# An antibody Fv against the glutamine-binding lipoprotein GlnH

An arginine stands on a helix of GlnH, the glutamine-binding lipoprotein of Actinomycetes, just ahead of a proline-rich loop and a strand rich in valine. The starting antibody Fv was modelled against this surface.

Target: MARDIFGVPSHVEYRILSAAERVTALQKSQVDIVVKTMSITCERRKLVNFSTVYLDANQRILAPRDSPITKVSDLSGKRVCVARGTTSLRRIREIAPPPVIVSVVNWADCLVALQQREIDAVSTDDTILAGLVEEDPYLHIVGPDMADQPYGVGINLDNTGLVRFVNGTLERIRNDGTWNTLYRKWLTVLGPAPAPPTPRYVD

Starting Fv: VH: QVQLQQPGAELVKPGASVKLSCKASGYDFTELDIHWVKQRPGRGLEWIGRIYPGAGVTAYNEKFKSKATLTVDKPSSTAYMALSSLTSADSAVYYCARLNEDYYPAFDYWGQGTTLTVSS VL: QAVVTQESALTTSPGETVTLTCRSSTGAVARGNLPNWVQEKPDHLFTGLIGGTSNRIPGVPARFSGSLIGDKAALTITGGQTEDEAIYFCALFLDSNWVFGGGTKLTVL

Here is the predicted structure of the unmutated complex.
């Protein structure tokens, strides 16, 4: 995106936000866009604009390889770690009987707690779990797809021009092979690259 | 301000059923679990079970599975516990409590309890 | 069946430090048992104090702290006050259930 605006990719200022801070930072114009694993939801669409979907993630389970947990029903009565301000909580609360939720600020804290056997599993987007498995290969991703997590770029409600610009950039990335290159670089632990998501204009 | 409001007392006959209520206010009722706890003199506290009001999903202590049924009414922000086939052993104070996950799961707010008396 | 054991009674004086303990029949208490501390005052007034071993619930006085000591969960009251006279329950998450202890009656003389 910066290359398309400035002709060089270096004209971007990065800010680190927690998952819980993403919507407020956009609303207060503290950032121009949020790309960080932000699932498009009806509730969030009332608060911010979104680009077209750039990645279809899905919620799954992370557990130690020696764990008996292999499917969603195995989470019943277990301690499941999630990060605050994420879409992962709703699906976990719907498991019958429900697990005990251990809520943390960052996904890295879930990784530490899992390694120390203070919790039984982590459940979130497969893209996020892939990053945690890179840190500790004794862990593995198990179970089926649990909840669709379509990612969009978050944009301030007042900046519809930026929405159109970002969508154009995503369309180029989908069509010129860049999307496949990025997927193969970062996400191959999830398997071979799927087709890029079909563009769906959400406004 | 968070509150869990319970009726003070219920008097019922053996063999009957009763439905105890817990009305929540001051927060989004659908977001956090409601737990039910039994207190008898000299016997401490016994965990009965929990319900997640957003989806109505329940978990029970095995001891209470055939005794208690947990439900919610979302429009009124009210949790219910039905107790069946009452005996004198069911005479106790019954509390509802909220489990808040923001403080690494904590029982942060409690109702004042309903004193259930099962007497002929 | 898991049993959670607490001292039945303890006596302290204003300004003193007292520690209440919470033991599990299933083994050493760990952070993964999610130790909770709850205060009961007269007329069934229950107030949450501590969740997840050491996390103080907002509004709880700083003199209350939670920890693990040896194989047990512990509630420490540093500089106890006369209004701290109450019954204190611990709860542990054991085998997919919450299990409460019998309660400790704290007397402040």
């Amino acid at each position: 995106m910066a290359r398309d605006i400035f002709g060089v990719p270096s004209h971007v200022e990065y800010r680190i936000l927690s998952a819980a801070e993403r919507v407020t930072a956009l609303q207060k114009s503290q950032v121009d866009i949020v790309v960080k694993t932000m699932s498009i939801t009806c509730e969030r669409r009332k608060l911010v604009n979104f680009s077209t979907v750039y990645l279809d993630a899905n919620q799954r389970i992370l557990a130690p390889r020696d764990s008996p947990i292999t499917k969603v029903s195995d989470l019943s009565g277990k301690r499941v770690c999630v990060a605050r301000g994420t879409t992962s909580l709703r699906r976990i609360r719907e498991i019958a009987p429900p697990p005990v939720i251990v809520s943390v600020v960052n996904w890295a804290d879930c990784l530490v707690a899992l390694q120390q056997r203070e919790i039984d599993a982590v459940s979130t987007d497969d893209t996020i779990l892939a990053g945690l498995v890179e840190e500790d290969p004794y862990l593995h991703i198990v179970g089926p797809d649990m909840a669709d997590q379509p990612y969009g770029v978050g944009i301030n409600l007042d900046n519809t021009g930026l929405v159109r610009f970002v969508n154009g950039t995503l369309e180029r990335i989908r069509n010129d092979g860049t999307w496949n290159t990025l997927y193969r670089k970062w996400l191959t632990v999830l398997g071979p690259a799927p087709a890029p998501p079909t563009p769906r204009y959400v406004d | 301000q968070v509150q869990l409001q319970q009726p003070g007392a219920e008097l019922v006959k053996p063999g009957a059923s009763v439905k105890l209520s817990c009305k929540a206010s001051g927060y989004d009722f659908t977001e956090l679990d409601i737990h039910w706890v039994k207190q008898r003199p000299g016997r401490g506290l016994e965990w009965i079970g929990r319900i997640y009001p957003g989806a109505g999903v329940t978990a029970y202590n095995e001891k209470f599975k055939s005794k208690a049924t947990l439900t919610v009414d979302k429009p009124s922000s009210t949790a219910y516990m039905a107790l069946s086939s009452l005996t004198s052993a069911d005479s106790a104070v019954y509390y509802c409590a909220r489990l808040n996950e923001d403080y690494y799961p904590a029982f942060d707010y409690w109702g004042q309890g309903t004193t259930l008396t099962v007497s002929s | 069946q898991a049993v959670v054991t607490q001292e039945s009674a303890l006596t302290t004086s204003p300004g003193e430090t007292v520690t209440l303990t919470c033991r599990s029949s299933t083994g050493a208490v760990a952070r993964g048992n999610l130790p909770n501390w709850v205060q009961e005052k007269p007329d069934h007034l229950f107030t949450g104090l501590i969740g997840g071993t050491s996390n103080r619930i907002p509004g709880v006085p700083a003199r209350f702290s939670g920890s693990l000591i040896g194989d047990k969960a512990a509630l420490t009251i540093t500089g106890g006050q006369t209004e701290d006279e109450a019954i204190y329950f611990c709860a542990l998450f054991l085998d997919s259930n919450w299990v409460f202890g019998g309660g400790t009656k704290l007397t402040v003389l």

All structures and binding outcomes here were estimated by computation, and none was measured. Numbering is sequential along each chain. Each design was built on and compared with the parent, the best design up to that point.

## 1. Heavy R50M + light L34V

Heavy R50 lay against target P98 and hydrogen-bonded to the backbone of P98 and P99, while light L34 touched target V102. Together, the changes were predicted to weaken the interaction greatly. No reliable binding arrangement emerged, so neither could be blamed individually.

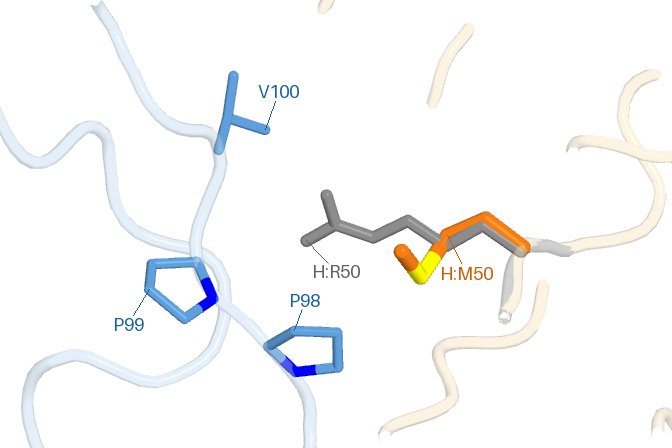
Heavy R50M is overlaid on the parent's pose near target P98, P99 and V100, with the old side chain gray, the new one orange and the target blue. Only one of the repeated predictions is pictured each time, with dashes for its possible hydrogen bonds; the text goes by what most predictions agree on, which may be fewer bonds.

## 2. Heavy Y52E + light F93V

Heavy Y52 rested on target R93, and light F93 on target R79 and V100. Adding these changes was expected to make binding much weaker, and the Fv could not be placed with confidence. Aromatic rings offer broad faces to arginine side chains, and losing either ring may have mattered.

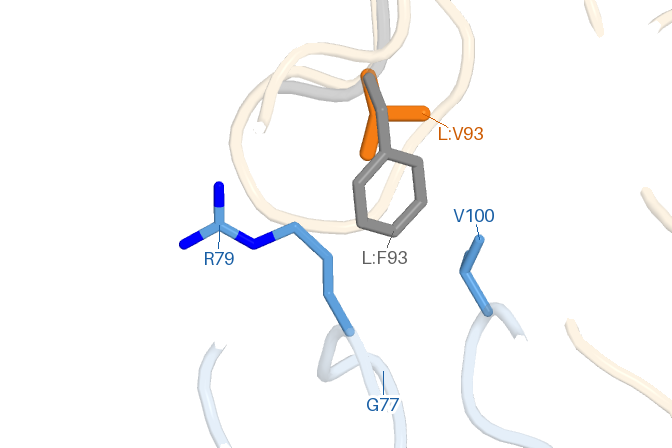
Light F93V is overlaid on the parent's pose near target G77, R79 and V100.

## 3. Heavy R50F + E101D

Heavy R50 held the target's proline loop, while heavy E101 formed a salt bridge with target R93 and touched I101. With both changes installed, the Fv was predicted to be a far superior binder, and it became the parent.

F50 gave up the hydrogen bonds but stayed against target P98, and D101 kept the contacts of E101. Nearby, heavy Y103 gained a backbone-to-backbone hydrogen bond with target S103, heavy Y104 bonded to target E118, and heavy D102 exchanged its backbone bond to target R84 for a salt bridge. An aromatic face suits proline, and the shorter acid may have reseated CDR-H3, but their contributions were not separated.

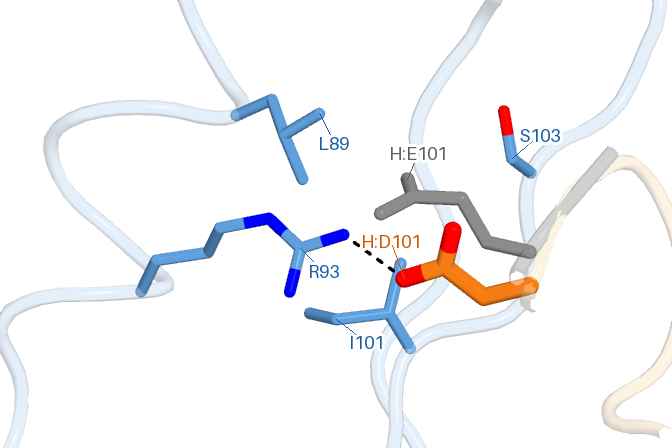
Heavy E101D is shown with target L89, R93, I101 and S103.

## 4. Heavy D101T + light G32V

Heavy D101 paired with target R93 and touched I101, and light G32 made a backbone hydrogen bond to target R79. Following the changes, the modelled complex was far less stable, with no dependable pose. Threonine cannot form a salt bridge, and valine may crowd a glycine's place; either could have been responsible.

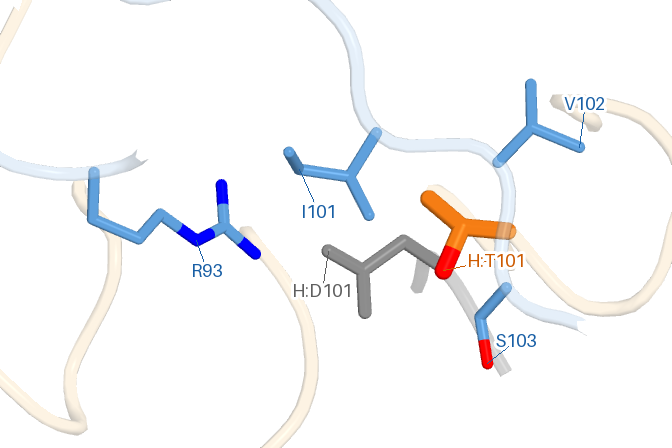
Heavy D101T is shown with target R93, I101, V102 and S103.

## 5. Heavy A106E

Heavy A106, in CDR-H3, had no steady contact with the target. The change was predicted to strengthen the interaction, and this design became the parent.

E106 made no lasting contact either. Heavy D101 gained a backbone hydrogen bond to target S103, heavy D102 returned from a salt bridge to a backbone bond with target R84, and heavy E31 lost its backbone bond to target R93. The benefit was presumably indirect, perhaps through loop shape or added negative charge near an arginine-rich site.

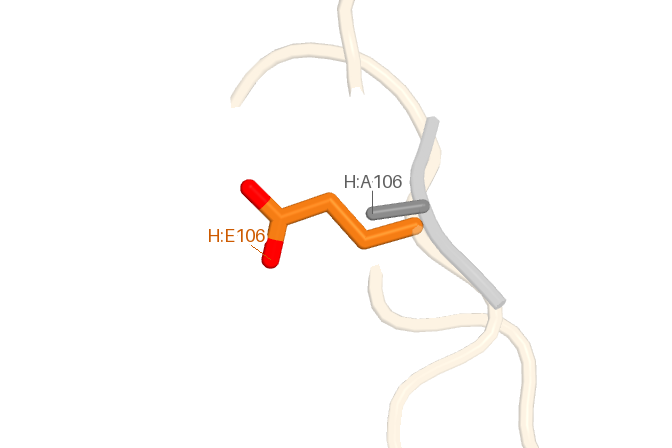
Heavy A106E is shown with no target residue close enough to draw.

## 6. Heavy D33Y + light G32D

Heavy D33 only grazed target R93, while the backbone of light G32 bonded to target R79. The pair was expected to make binding much weaker and yielded no convincing pose. Suspicion again fell on replacing the glycine, although the bulky tyrosine was also a possible cause.

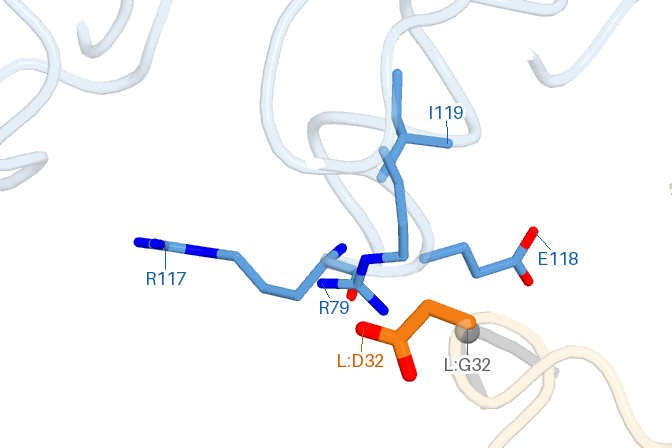
Light G32D is overlaid on the parent's pose near target R79, R117, E118 and I119.

## 7. Heavy Y104N

Heavy Y104 covered target V102 and hydrogen-bonded to E118. With asparagine installed, the Fv was predicted to be a far inferior binder.

N104 lost both contacts and merely brushed target S103. Regained links from heavy E31 to target R93 and from heavy D102 to target R84 did not compensate. Asparagine was probably too short and polar to replace a residue that both shielded a valine and reached a carboxylate.

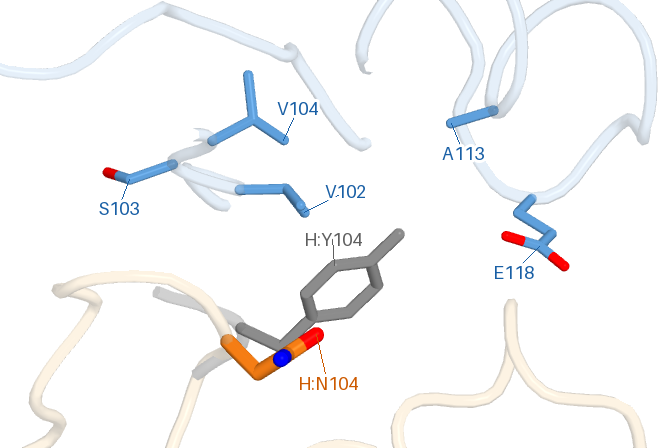
Heavy Y104N is shown with target V102, S103, V104, A113 and E118.

## 8. Heavy Y52R + light R31F

Heavy Y52 leaned on target R93, and light R31 on target E118. Following the changes, the computed complex was about equally stable, and the parent was retained.

R52 still touched target R93, reached I101 and bonded to the backbone of P99, while heavy A55 lost contact with target E94. Light F31 remained against target E118. Neither the heavy-chain ring nor the light-chain charge seemed essential, though opposing effects could have cancelled.

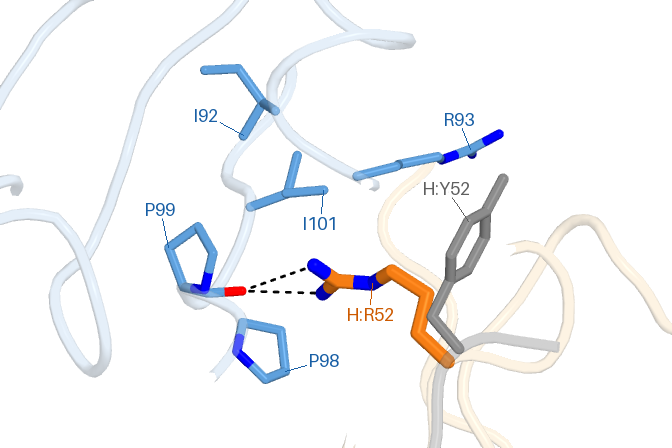
Heavy Y52R is shown with target I92, R93, P98, P99 and I101.

## 9. Heavy A55S

Heavy A55 sat against target E94. Serine was predicted to leave the interaction essentially alone. It hydrogen-bonded to the backbone of target R93 instead, and heavy E31 regained its bond to that residue. Such bonds may only repay the cost of displacing water, and the change was not kept.

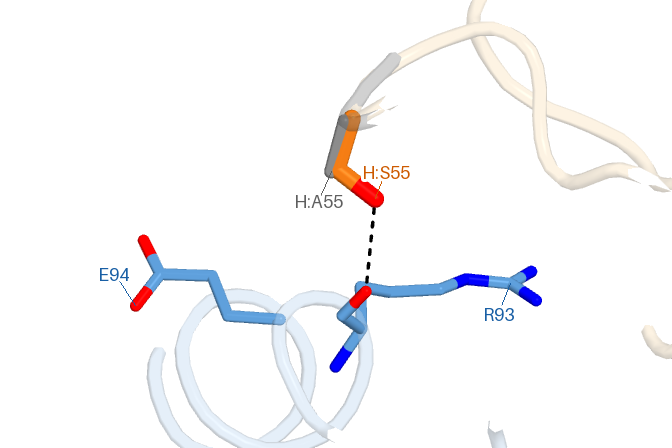
Heavy A55S is shown with target R93 and E94.

## 10. Heavy D102S

Heavy D102 made a backbone hydrogen bond to target R84. Introducing serine was expected to make little difference to binding, and the parent stood. S102 preserved the bond, suggesting that the carboxylate had contributed little.

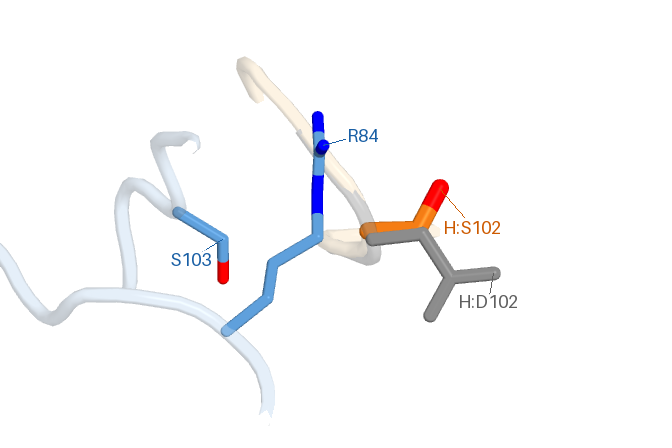
Heavy D102S is shown with target R84 and S103.

## 11. Heavy D102S + light R31K

The parent's heavy D102 bonded to target R84, and its light R31 touched target E118. With both replaced, the Fv was predicted to be a roughly equivalent binder and was not adopted. Both contacts survived. Since serine alone had been neutral, lysine appeared an adequate substitute for arginine.

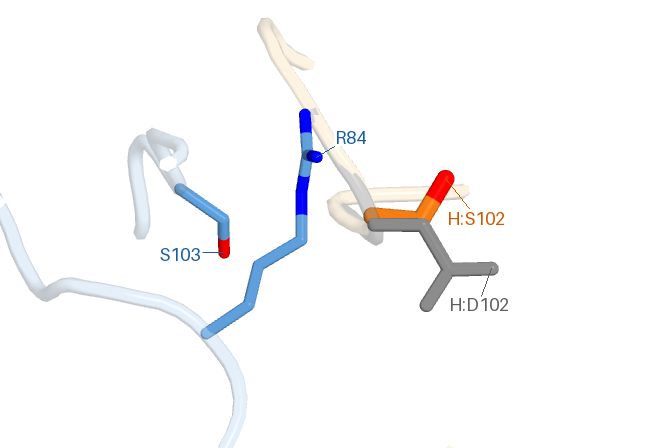
Heavy D102S is shown with target R84 and S103.

## 12. Light G32F + F93L

Both original residues met target R79, light G32 through its backbone and light F93 through packing that extended to target V100. Following the changes, the modelled complex was much less stable and lacked a credible pose. Added bulk at the glycine or loss of the flat ring could have disrupted the fit around that arginine.

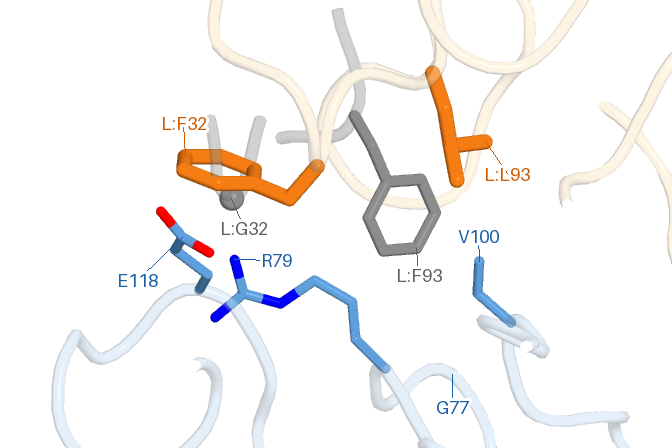
Light G32F and F93L are overlaid with target G77, R79, V100 and E118.

## 13. Heavy T58L + P105A

Heavy T58 skimmed target P97 and P98, while heavy P105 pressed on target V102. The pair was predicted to weaken the interaction severely.

L58 remained marginal, A105 left target V102 and scarcely reached I101, and heavy A59 lost contact with target P98. Proline probably supplied both nonpolar surface and loop rigidity, although T58L may have shared the blame.

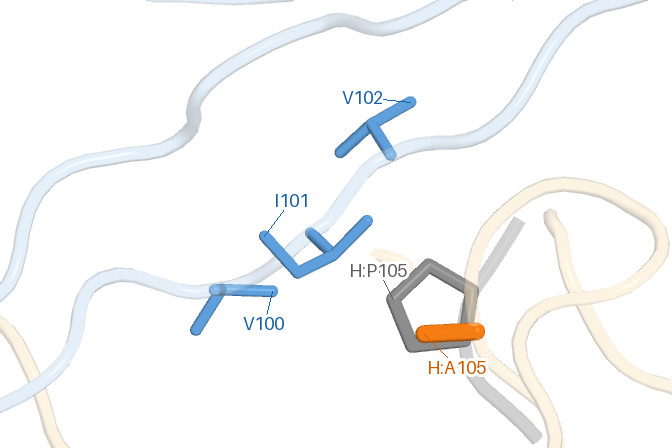
Heavy P105A is shown with target V100, I101 and V102.

## 14. Heavy V57K

Heavy V57 nestled against target A96 and P98. Lysine was expected to leave binding about as tight, and it was not carried forward. K57 kept those contacts and reached target E94 without a salt bridge, while heavy A59 slipped off target P98. Lysine's hydrocarbon stem apparently stood in for valine.

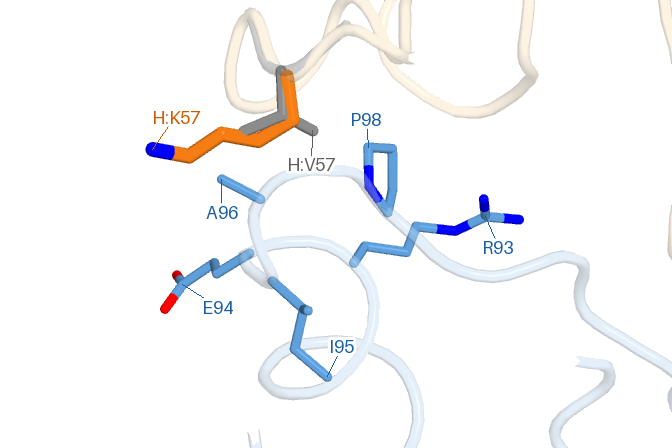
Heavy V57K is shown with target R93, E94, I95, A96 and P98.

## 15. Heavy D33I + light L34W

Heavy D33 lay at the fringe of target R93, and light L34 now rested on target R79. With these changes installed, the Fv was predicted to be a much poorer binder.

I33 made no steady contact, and heavy A59 lost target P98. Yet W34 spread across target R79, V100 and V102, heavy E31 gained a salt bridge to target R93, and heavy D101 paired backbones with target S103. These contacts did not readily explain so large a decline.

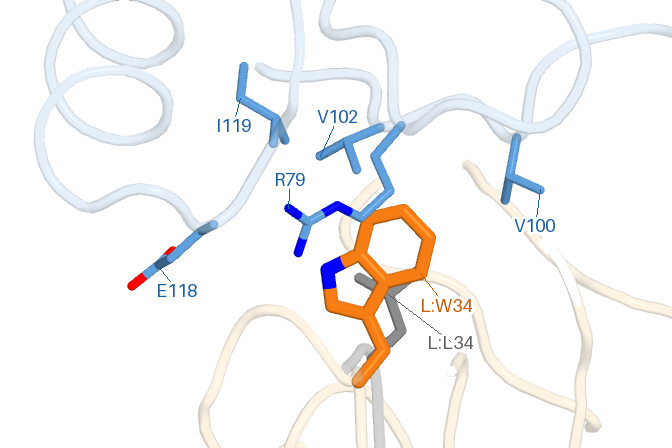
Light L34W is shown with target R79, V100, V102, E118 and I119.

## 16. Heavy D102T + light R31K

Heavy D102 offered a backbone bond to target R84, and light R31 lay against target E118. Following the changes, the computed complex was about as stable, so the parent remained. Both contacts persisted, consistent with a backbone bond that accommodated aspartate, serine or threonine.

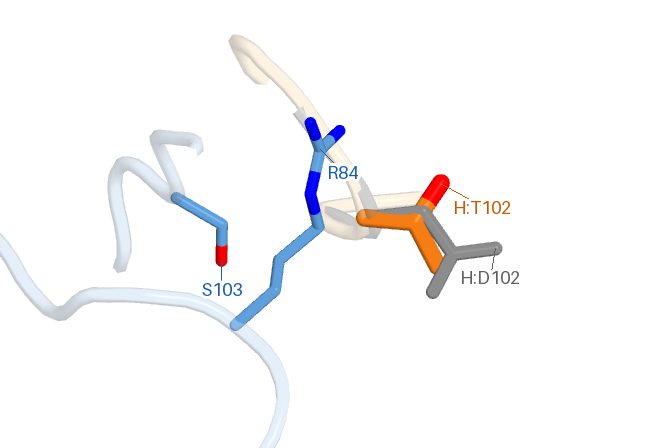
Heavy D102T is shown with target R84 and S103.

## What the target favors

Design 5, carrying heavy R50F + E101D + A106E, was the best overall. Its predicted binding was far better than that of the starting Fv, with moderate confidence in the interface.

Final Fv: VH: QVQLQQPGAELVKPGASVKLSCKASGYDFTELDIHWVKQRPGRGLEWIGFIYPGAGVTAYNEKFKSKATLTVDKPSSTAYMALSSLTSADSAVYYCARLNDDYYPEFDYWGQGTTLTVSS VL: QAVVTQESALTTSPGETVTLTCRSSTGAVARGNLPNWVQEKPDHLFTGLIGGTSNRIPGVPARFSGSLIGDKAALTITGGQTEDEAIYFCALFLDSNWVFGGGTKLTVL

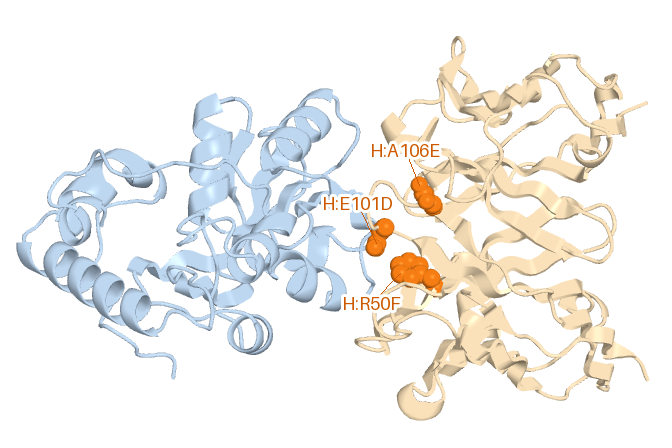
The final complex is shown with the target pale blue, the Fv pale orange and the changed side chains as orange spheres.

The predictions favored a CDR-H3 fitted along the target strand from I101 to S103. The firmest single-residue evidence supported heavy Y104, whose ring covered target V102 while it bonded to E118. Heavy E106 helped without touching the target. Paired changes supported a short acid at heavy 101 for target R93, an aromatic ring at heavy 50 for target P98, and proline at heavy 105 for target V102.

Around target R79, the predictions favored retaining light G32, L34 and F93. Every replacement there, as at heavy D33, accompanied a large predicted loss, although none was tested alone. Heavy 52, 55, 57 and 102 and light 31 accepted alternatives that maintained contact, without clear gain. The predictions argued against a small polar residue at heavy 104, against crowding the light-chain glycine, and against assuming that more contacts meant tighter binding.